User: The target is Cys-tRNA(Pro)/Cys-tRNA(Cys) deacylase from Lactobacillaceae.

Target sequence: MAKKKKDKKTLPEQVLEKHGLAFEPLELNALDLTQEEIDAKMAELGIQESDIYKTLAVKGDKTGPLVAVVPLTERLDMKKLAAVSGNKKAHMLPLKELEDTTGYVHGANNPVGIWHNHGFPIYFARQAETAEFFVVSAGELGRSDKLNPADLAQLIQAPFADLTE

Starting minibinder: MTRAERRAERRRELEELAAIAERLLEAEEAGEIEISEEDRFQAKAVVEFYEHPGNSEAFAGNLRYLRRRFERLL

A model of the two together, with the target as the first chain:
């Protein structure tokens, strides 16, 4: 594996390392790869679109900010999330409030950094409970980490729940 | 393909996606379709990233998935 020009760990990766969680850094971004090259890299690594999880910031009427981690290929069900989190209503955190609330711009939200910096409640989609791995943002645009969902859920105390439509 | 050509291709992909996202938001505003809060959030994010110089090169979203999603909704 060729060394990358950028070999510093992101803050989320430093947190993972501090707590002894194994992860594999991936560079799945638009800057240096075509979509065809990204597809080839994913195929080589055995990564499918359904293994990529998005980290969505949500505002609950009783809890305030919370986070849902769900497959890219699925949609978050707000009613299911509200129910499991003890809210009557929940809404997507507006884009303009995202960075001030989570510390991350859209595309860089990640469960590790949000847990470490804020401790907001975090819920993983049930699909992750039976997965060997998922791929989430590493806290910088274009940077991702492949890691075990059960190991991460244990560290950050994230329940698995039915969250998708 | 050169690095510059890769970046130009990604920007063109984001530009096309942004045009589709604008059509989606216009259709919702006109009452022609209904979309989820998440779909609206993603469409607005695509448009915002395209409109800001530099952000389009760093867009980490899955452009192909979003394009398929938005086209299905239209």
């Amino acid at each position: 594996m060729a060394k990358k020009k950028k070999d510093k760990k992101t803050l989320p990766e430093q947190v993972l390392e501090k707590h002894g969680l194994a992860f594999e850094p991936l560079e799945l971004n638009a800057l240096d790869l075509t979509q065809e090259e990204i597809d080839a890299k994913m195929a080589e690594l055995g990564i499918q679109e359904s293994d990529i999880y998005k980290t969505l910031a949500v505002k609950g009427d009783k809890t305030g900010p919370l986070v849902a981690v769900v497959p890219l290929t699925e949609r978050l069900d707000m009613k299911k999330l509200a129910a499991v989190s003890g809210n009557k209503k929940a809404h997507m955190l507006p884009l303009k409030e995202l960075e001030d609330t989570t510390g991350y711009v859209h595309g860089a939200n990640n469960p590790v950094g949000i847990w470490h910096n804020h401790g907001f409640p975090i819920y993983f989609a049930r699909q992750a409970e039976t997965a060997e791995f998922f791929v989430v943002s590493a806290g910088e645009l274009g940077r991702s980490d492949k890691l075990n969902p059960a190991d991460l859920a244990q560290l950050i105390q994230a329940p698995f729940a039915d969250l998708t439509e | 393909m050169t690095r510059a050509e890769r970046r130009a291709e990604r920007r063109r992909e984001l530009e096309e996606l942004a045009a589709i996202a604008e059509r989606l938001l216009e259709a919702e505003e006109a009452g022609e379709i209904e979309i989820s809060e998440e779909d609206r959030f993603q469409a607005k994010a695509v448009v915002e990233f395209y409109e800001h110089p530099g952000n389009s090169e760093a867009f980490a979203g899955n452009l192909r998935y979003l394009r398929r999603r938005f086209e299905r909704l239209l």

All structures and outcomes here are computed predictions, with no experimental check.

What does R3→K + E37→A + E38→Y + Y65→A do to the binder?

Advisor: Binder R3 and E38 form salt bridges with target D32 and K54, respectively. Binder E37 hydrogen-bonds to target H91 and the M92 backbone, and binder Y65 to the target's L72 backbone. The step is predicted to be severely damaging. No reliable pose emerges, so no single mutation can be blamed.

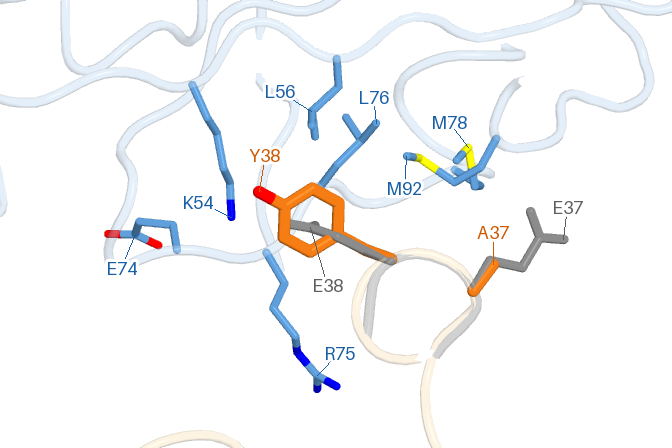
E38→Y + E37→A laid onto the earlier pose near target K54 and M92, with old side chains gray, new ones orange and target residues blue. The close-ups each come from a single predicted structure, whose polar contacts are dashed; the text goes by what most predictions agree on, which may be fewer bonds.

User: What about R3→G + R6→Q + E38→D + E57→D?

Advisor: Both arginines engage target D32, binder E38 pairs with target K54, and binder E57 rests against target L31. The calculation strongly disfavors this set and cannot place the binder with confidence. Removing both positive charges near an acidic loop may contribute.

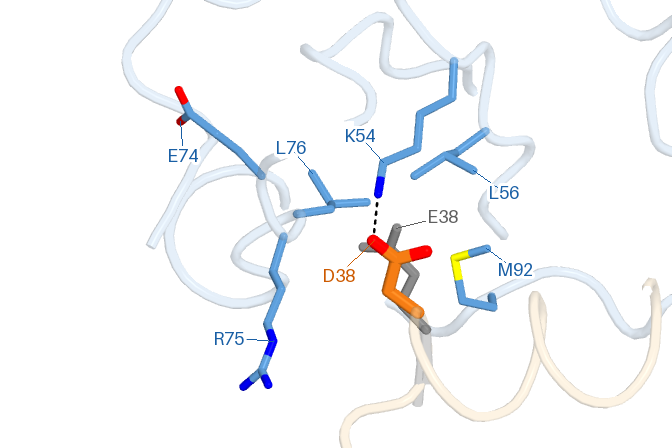
E38→D near target K54, R75 and L76.

User: And F41→Y + E57→S + G61→F + R69→W?

Advisor: Binder F41 lies against target M92, L95 and H106, and binder E57 against target L31. Binder G61 has no steady partner, while R69 sits beside the target's positive R75. The combination is predicted to be advantageous and becomes the working design. Tyrosine keeps the same neighbors, serine and phenylalanine only graze the target, and tryptophan meets R75 without charge repulsion. Their contributions cannot be separated.

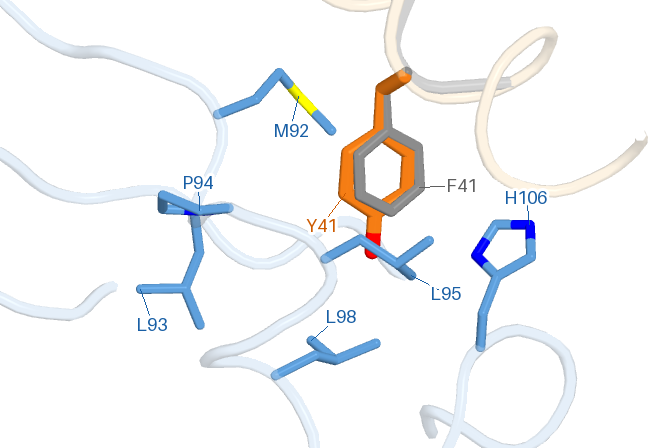
F41→Y among target M92, L95 and H106.

User: How does E37→L + N62→S fare?

Advisor: Binder E37, on helix 2, hydrogen-bonds to the target strand at H91 and M92; binder N62 just brushes target E49. The pair is strongly disfavored. Leucine still touches M92 and serine meets target L72, but the strand's hydrogen bonds to the binder vanish, probably the main cost.

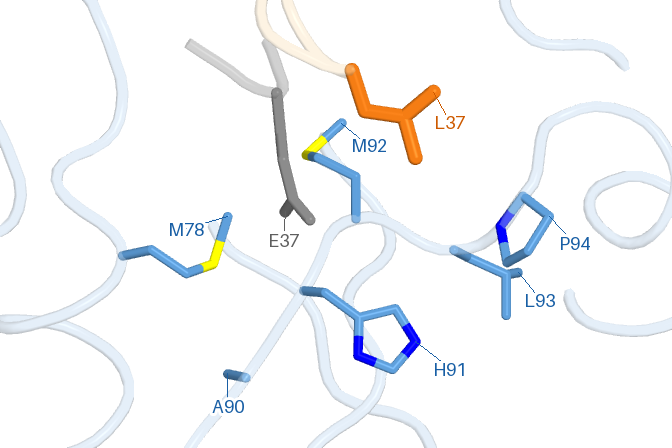
E37→L beside target H91 and M92.

User: What happens with E38→F + Q42→L?

Advisor: Binder E38 engages target K54 and the L76 backbone, and binder Q42 hydrogen-bonds to target H106. Heavy damage is predicted, with no dependable pose. Hydrophobic side chains presumably leave those polar partners unsatisfied.

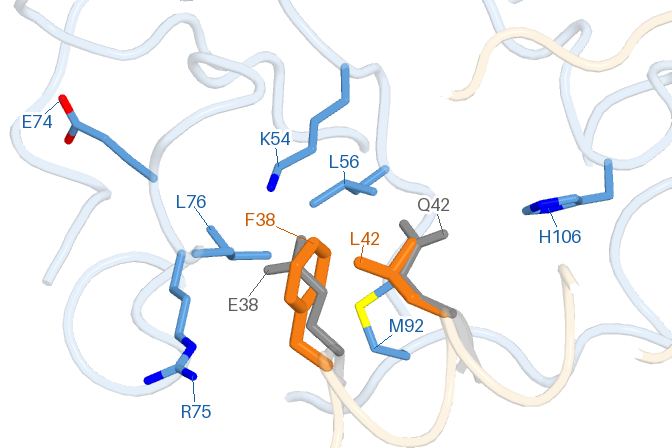
E38→F + Q42→L near target K54, L76 and H106.

User: And R6→N + W69→R?

Advisor: Binder R6, on helix 1, bonds to the target's D32 backbone and pairs with the target's own E37. Binder W69 leans on target R75. The calculation favors this step, and both mutations carry forward. Asparagine hydrogen-bonds to the same partners and nestles against target D32, L33 and T34, while binder R64 gains a salt bridge to target E49. A compact polar residue may fit this loop well enough to offset the restored like charge at position 69.

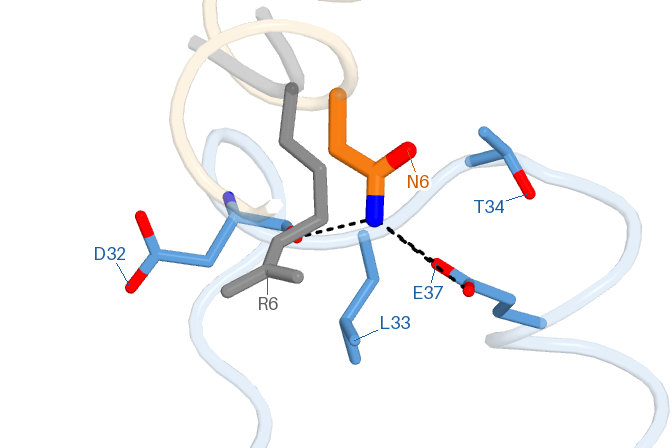
R6→N beside target D32, L33, T34 and E37.

User: What does N55→S + F61→G do?

Advisor: In the working design's loop, N55 touches target L141, and F61 now lies among target L28, M42 and I52. The change is predicted to be damaging. Serine has no lasting contact and glycine only skims target N29, suggesting a cost from lost hydrophobic packing.

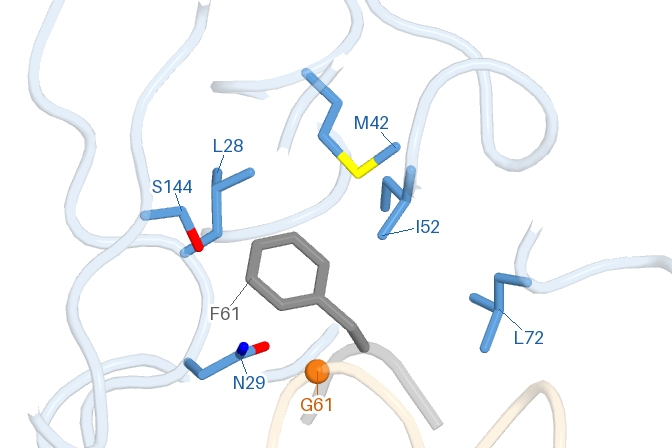
F61→G near target L28, M42 and I52.

User: How about E9→R + E38→M?

Advisor: Binder E9 hardly reaches target T34, whereas binder E38 pairs with target K54 and R75. This is strongly disfavored, leaving the binder's placement uncertain. Losing the acid at a positive site seems the likelier cause.

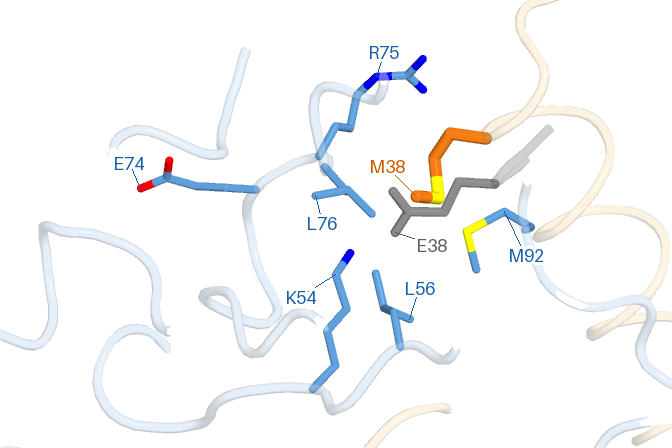
E38→M near target K54, R75 and L76.

User: And S56→P + F59→Y?

Advisor: These binder loop residues touch target L31 and H106, respectively. The pair is predicted to be advantageous and joins the working design. Proline settles against target L141 and tyrosine against L31, while binder N6 gains hydrogen bonds to the target backbone at A30 and L31. Proline may stiffen the loop in a useful shape, though its effect is not isolated.

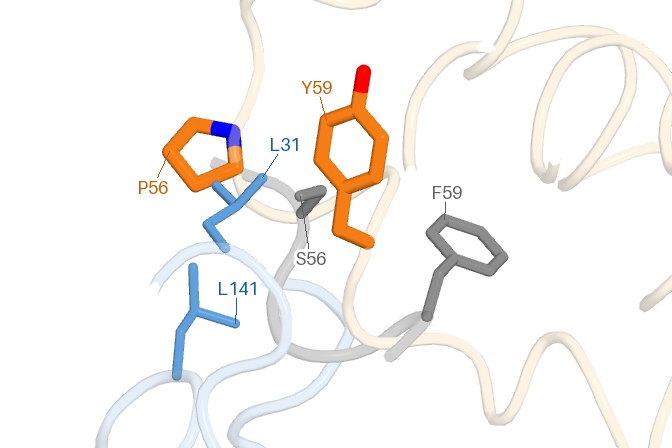
S56→P + F59→Y near target L31 and L141, with the old binder laid onto the new pose.

User: What about N6→H + R68→L?

Advisor: Binder N6 bonds to the target backbone at A30, L31 and L33, and binder R68, on helix 3, pairs with target E49. The calculation disfavors the change. Histidine bonds to the target's D32 backbone instead, and leucine finds no steady partner. Either the altered loop fit or the missing salt bridge could be responsible.

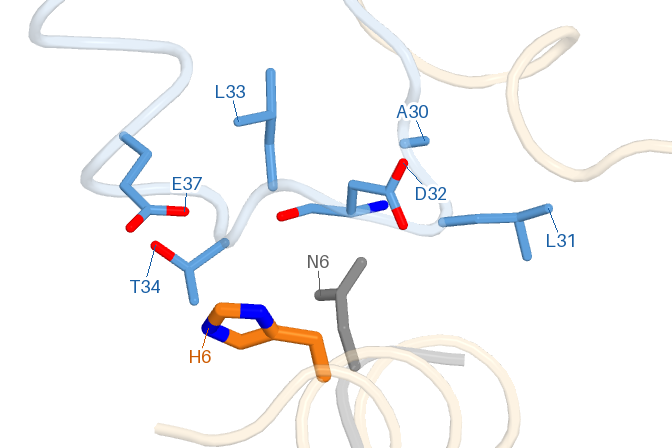
N6→H along the target loop from A30 to T34.

User: How does R3→H + F49→T fare?

Advisor: Binder R3 pairs with target D32, and binder F49 covers target L95 and H106. The prediction is that this is damaging. Histidine offers D32 a hydrogen bond in place of the salt bridge, while threonine loses the ring's contacts, probably because it is too short.

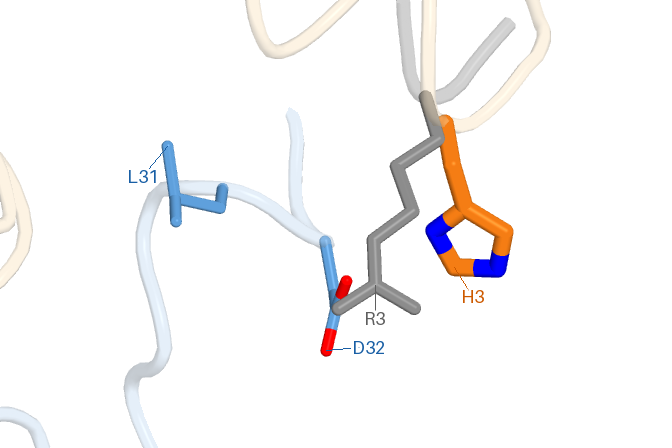
R3→H beside target L31 and D32.

User: And M1→N + Y59→W?

Advisor: Binder M1 rests on target T34, and binder Y59 on target L31. This step is disfavored. Asparagine only grazes T34, tryptophan only grazes target A30, and binder N6 loses backbone hydrogen bonds. The larger ring may disturb the fit along this target loop.

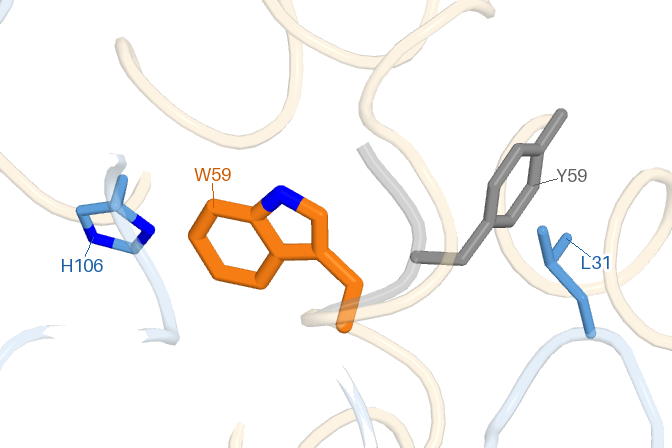
Y59→W near target L31 and H106.

User: What does R10→H + F61→A do?

Advisor: Binder R10 hydrogen-bonds to the target backbone at A30 and L33, and binder F61 now sits against target H106. The pair is predicted to be highly damaging. Histidine keeps only the L33 bond, and alanine makes glancing contacts. Both replacements probably lack the necessary reach.

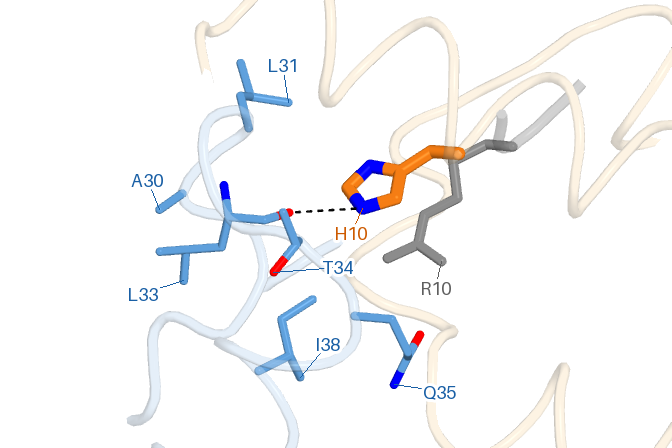
R10→H near target A30, L33 and Q35.

User: And R10→F + E37→L?

Advisor: Binder R10 bonds to the target loop, and binder E37 to the target strand at H91 and M92. The calculation strongly disfavors replacing them this way. Phenylalanine touches target A30 and leucine scarcely meets M92. Neither side chain can supply the old hydrogen bonds, which likely explains the loss.

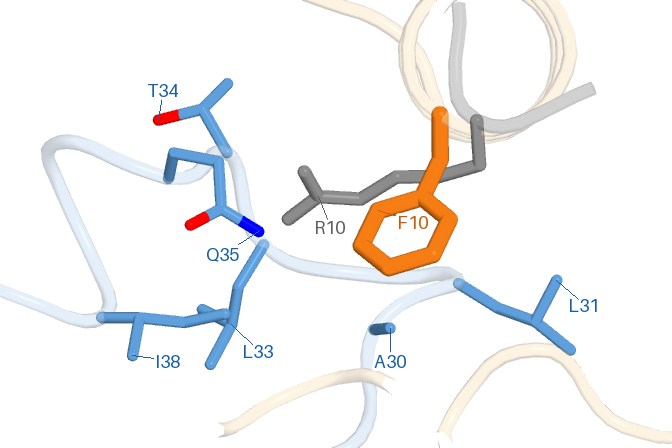
R10→F near target A30, L33 and Q35.

User: What about E37→Y + F61→V + R64→E + R69→Y?

Advisor: In that order, the old residues contact the target's H91 strand, H106, D39 and R75. Severe damage is predicted, and no trustworthy pose remains. Placing glutamate opposite target D39 could turn attraction into repulsion, but the other mutations may matter as much.

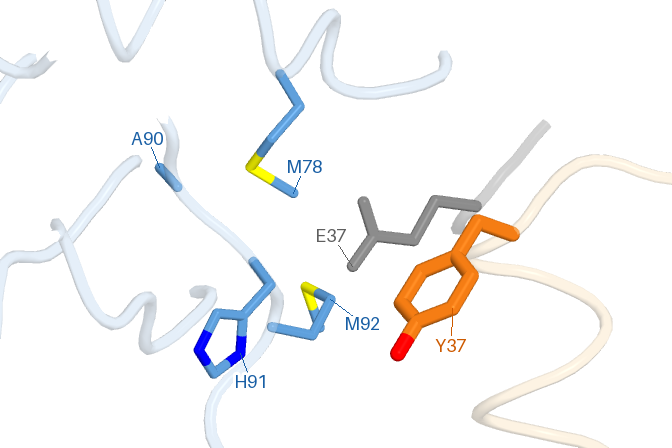
E37→Y near target M78, H91 and M92.

User: How does N6→R + F61→G fare?

Advisor: Binder N6 holds the target loop's backbone, and binder F61 touches target H106. Restoring these starting residues is strongly disfavored. Arginine pairs with target E37 but makes no backbone bonds, glycine barely reaches target L72, and binder E37 loses its bond to target H91. The surrounding interface seems to depend on one or both of the replaced residues.

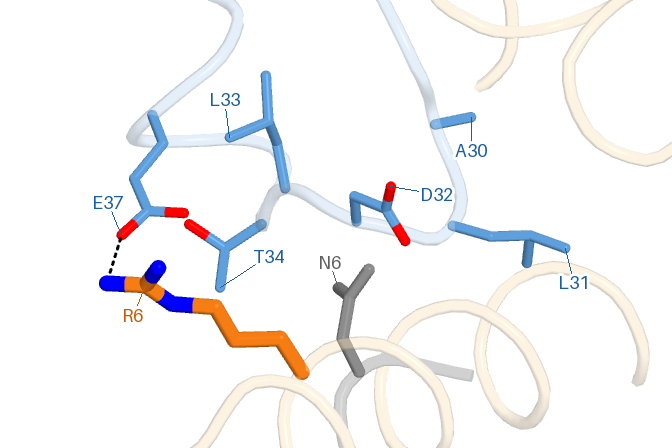
N6→R near target A30, D32 and E37.

User: And Y41→D + R68→E?

Advisor: Binder Y41 lies across target M92, P94 and L95 and bonds to the L93 backbone; binder R68 pairs with target E49. The step is predicted to be very damaging. Aspartate retains only M92, and glutamate has no stable contact. A small acid probably suits the hydrophobic patch poorly, and E49 may repel the glutamate.

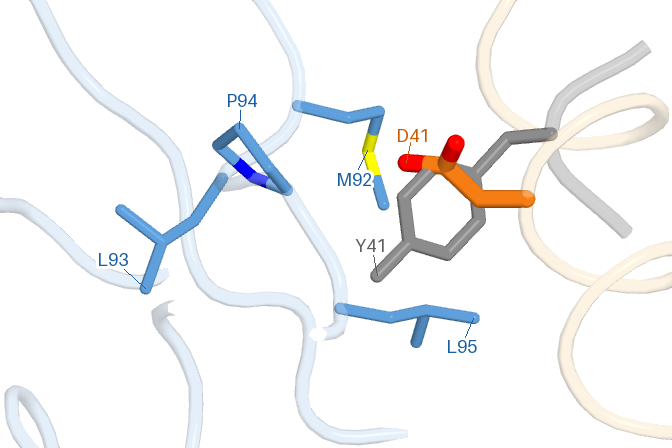
Y41→D beside target M92, L93, P94 and L95.

User: What happens with R3→D + F61→H?

Advisor: Binder R3 forms a salt bridge with target D32, and binder F61 leans on target H106. The calculation disfavors this by a wide margin. Aspartate only skims target L31 and D32, and histidine has no steady partner. Charge repulsion and lost packing are both plausible causes.

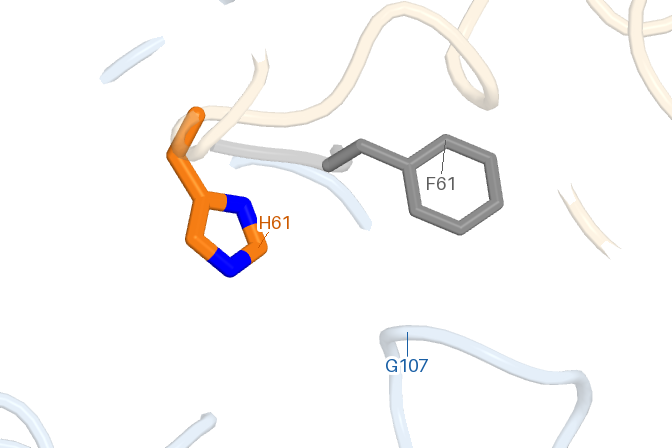
F61→H near target G107, with the old binder laid onto the new pose.

User: And E38→D + Y41→F?

Advisor: Binder E38 engages target K54, R75 and L76, and binder Y41 bonds to the target's L93 backbone. The pair is predicted to be damaging. Aspartate keeps the same partners, while phenylalanine still covers target M92 and L95 but lacks the hydrogen bond. The missing hydroxyl or the shorter acid could account for it.

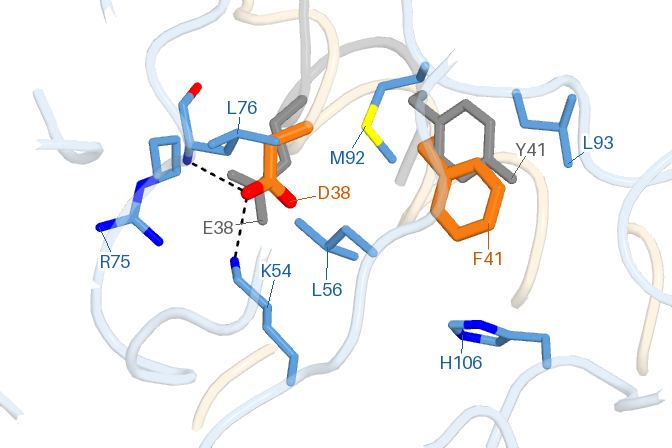
E38→D + Y41→F near target K54, R75, M92 and L93.

User: Which design comes out best overall?

Advisor: The calculation strongly favors the design carrying R6→N + F41→Y + S56→P + E57→S + F59→Y + G61→F over the start. Position 69 is back to arginine.

Final sequence: MTRAENRAERRRELEELAAIAERLLEAEEAGEIEISEEDRYQAKAVVEFYEHPGNPSAYAFNLRYLRRRFERLL

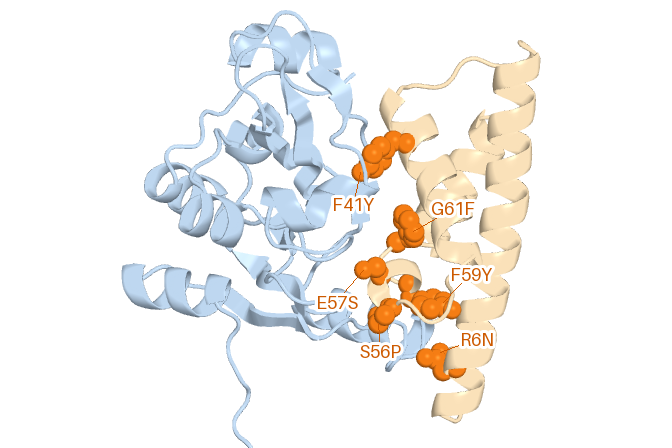
The whole final complex, with the target pale blue, the binder pale orange and side chains that differ from the start as orange spheres.

User: What does this target want from a binder?

Advisor: Every step combines mutations, so preferences at single positions are inferences. On binder helix 2, the predictions favor glutamate at 37 to hydrogen-bond with target H91 and M92, and glutamate at 38 for target K54 and the L76 backbone. They also favor aromatic rings at 41 and 49 around target L95, with tyrosine at 41 adding a backbone bond.

On helix 1, they favor arginine at 3 opposite target D32, with asparagine at 6 and arginine at 10 bonding to the target backbone between A30 and L33. In the binder loop, the preferred set is proline at 56, tyrosine at 59 and phenylalanine at 61, although that phenylalanine's partners vary between models. On helix 3, arginines at 64 and 68 complement target D39 and E49.

The predictions argue against exchanging the hydrogen-bonding anchors for hydrophobic residues, reversing charges in salt bridges, or trimming the aromatic rings to small side chains.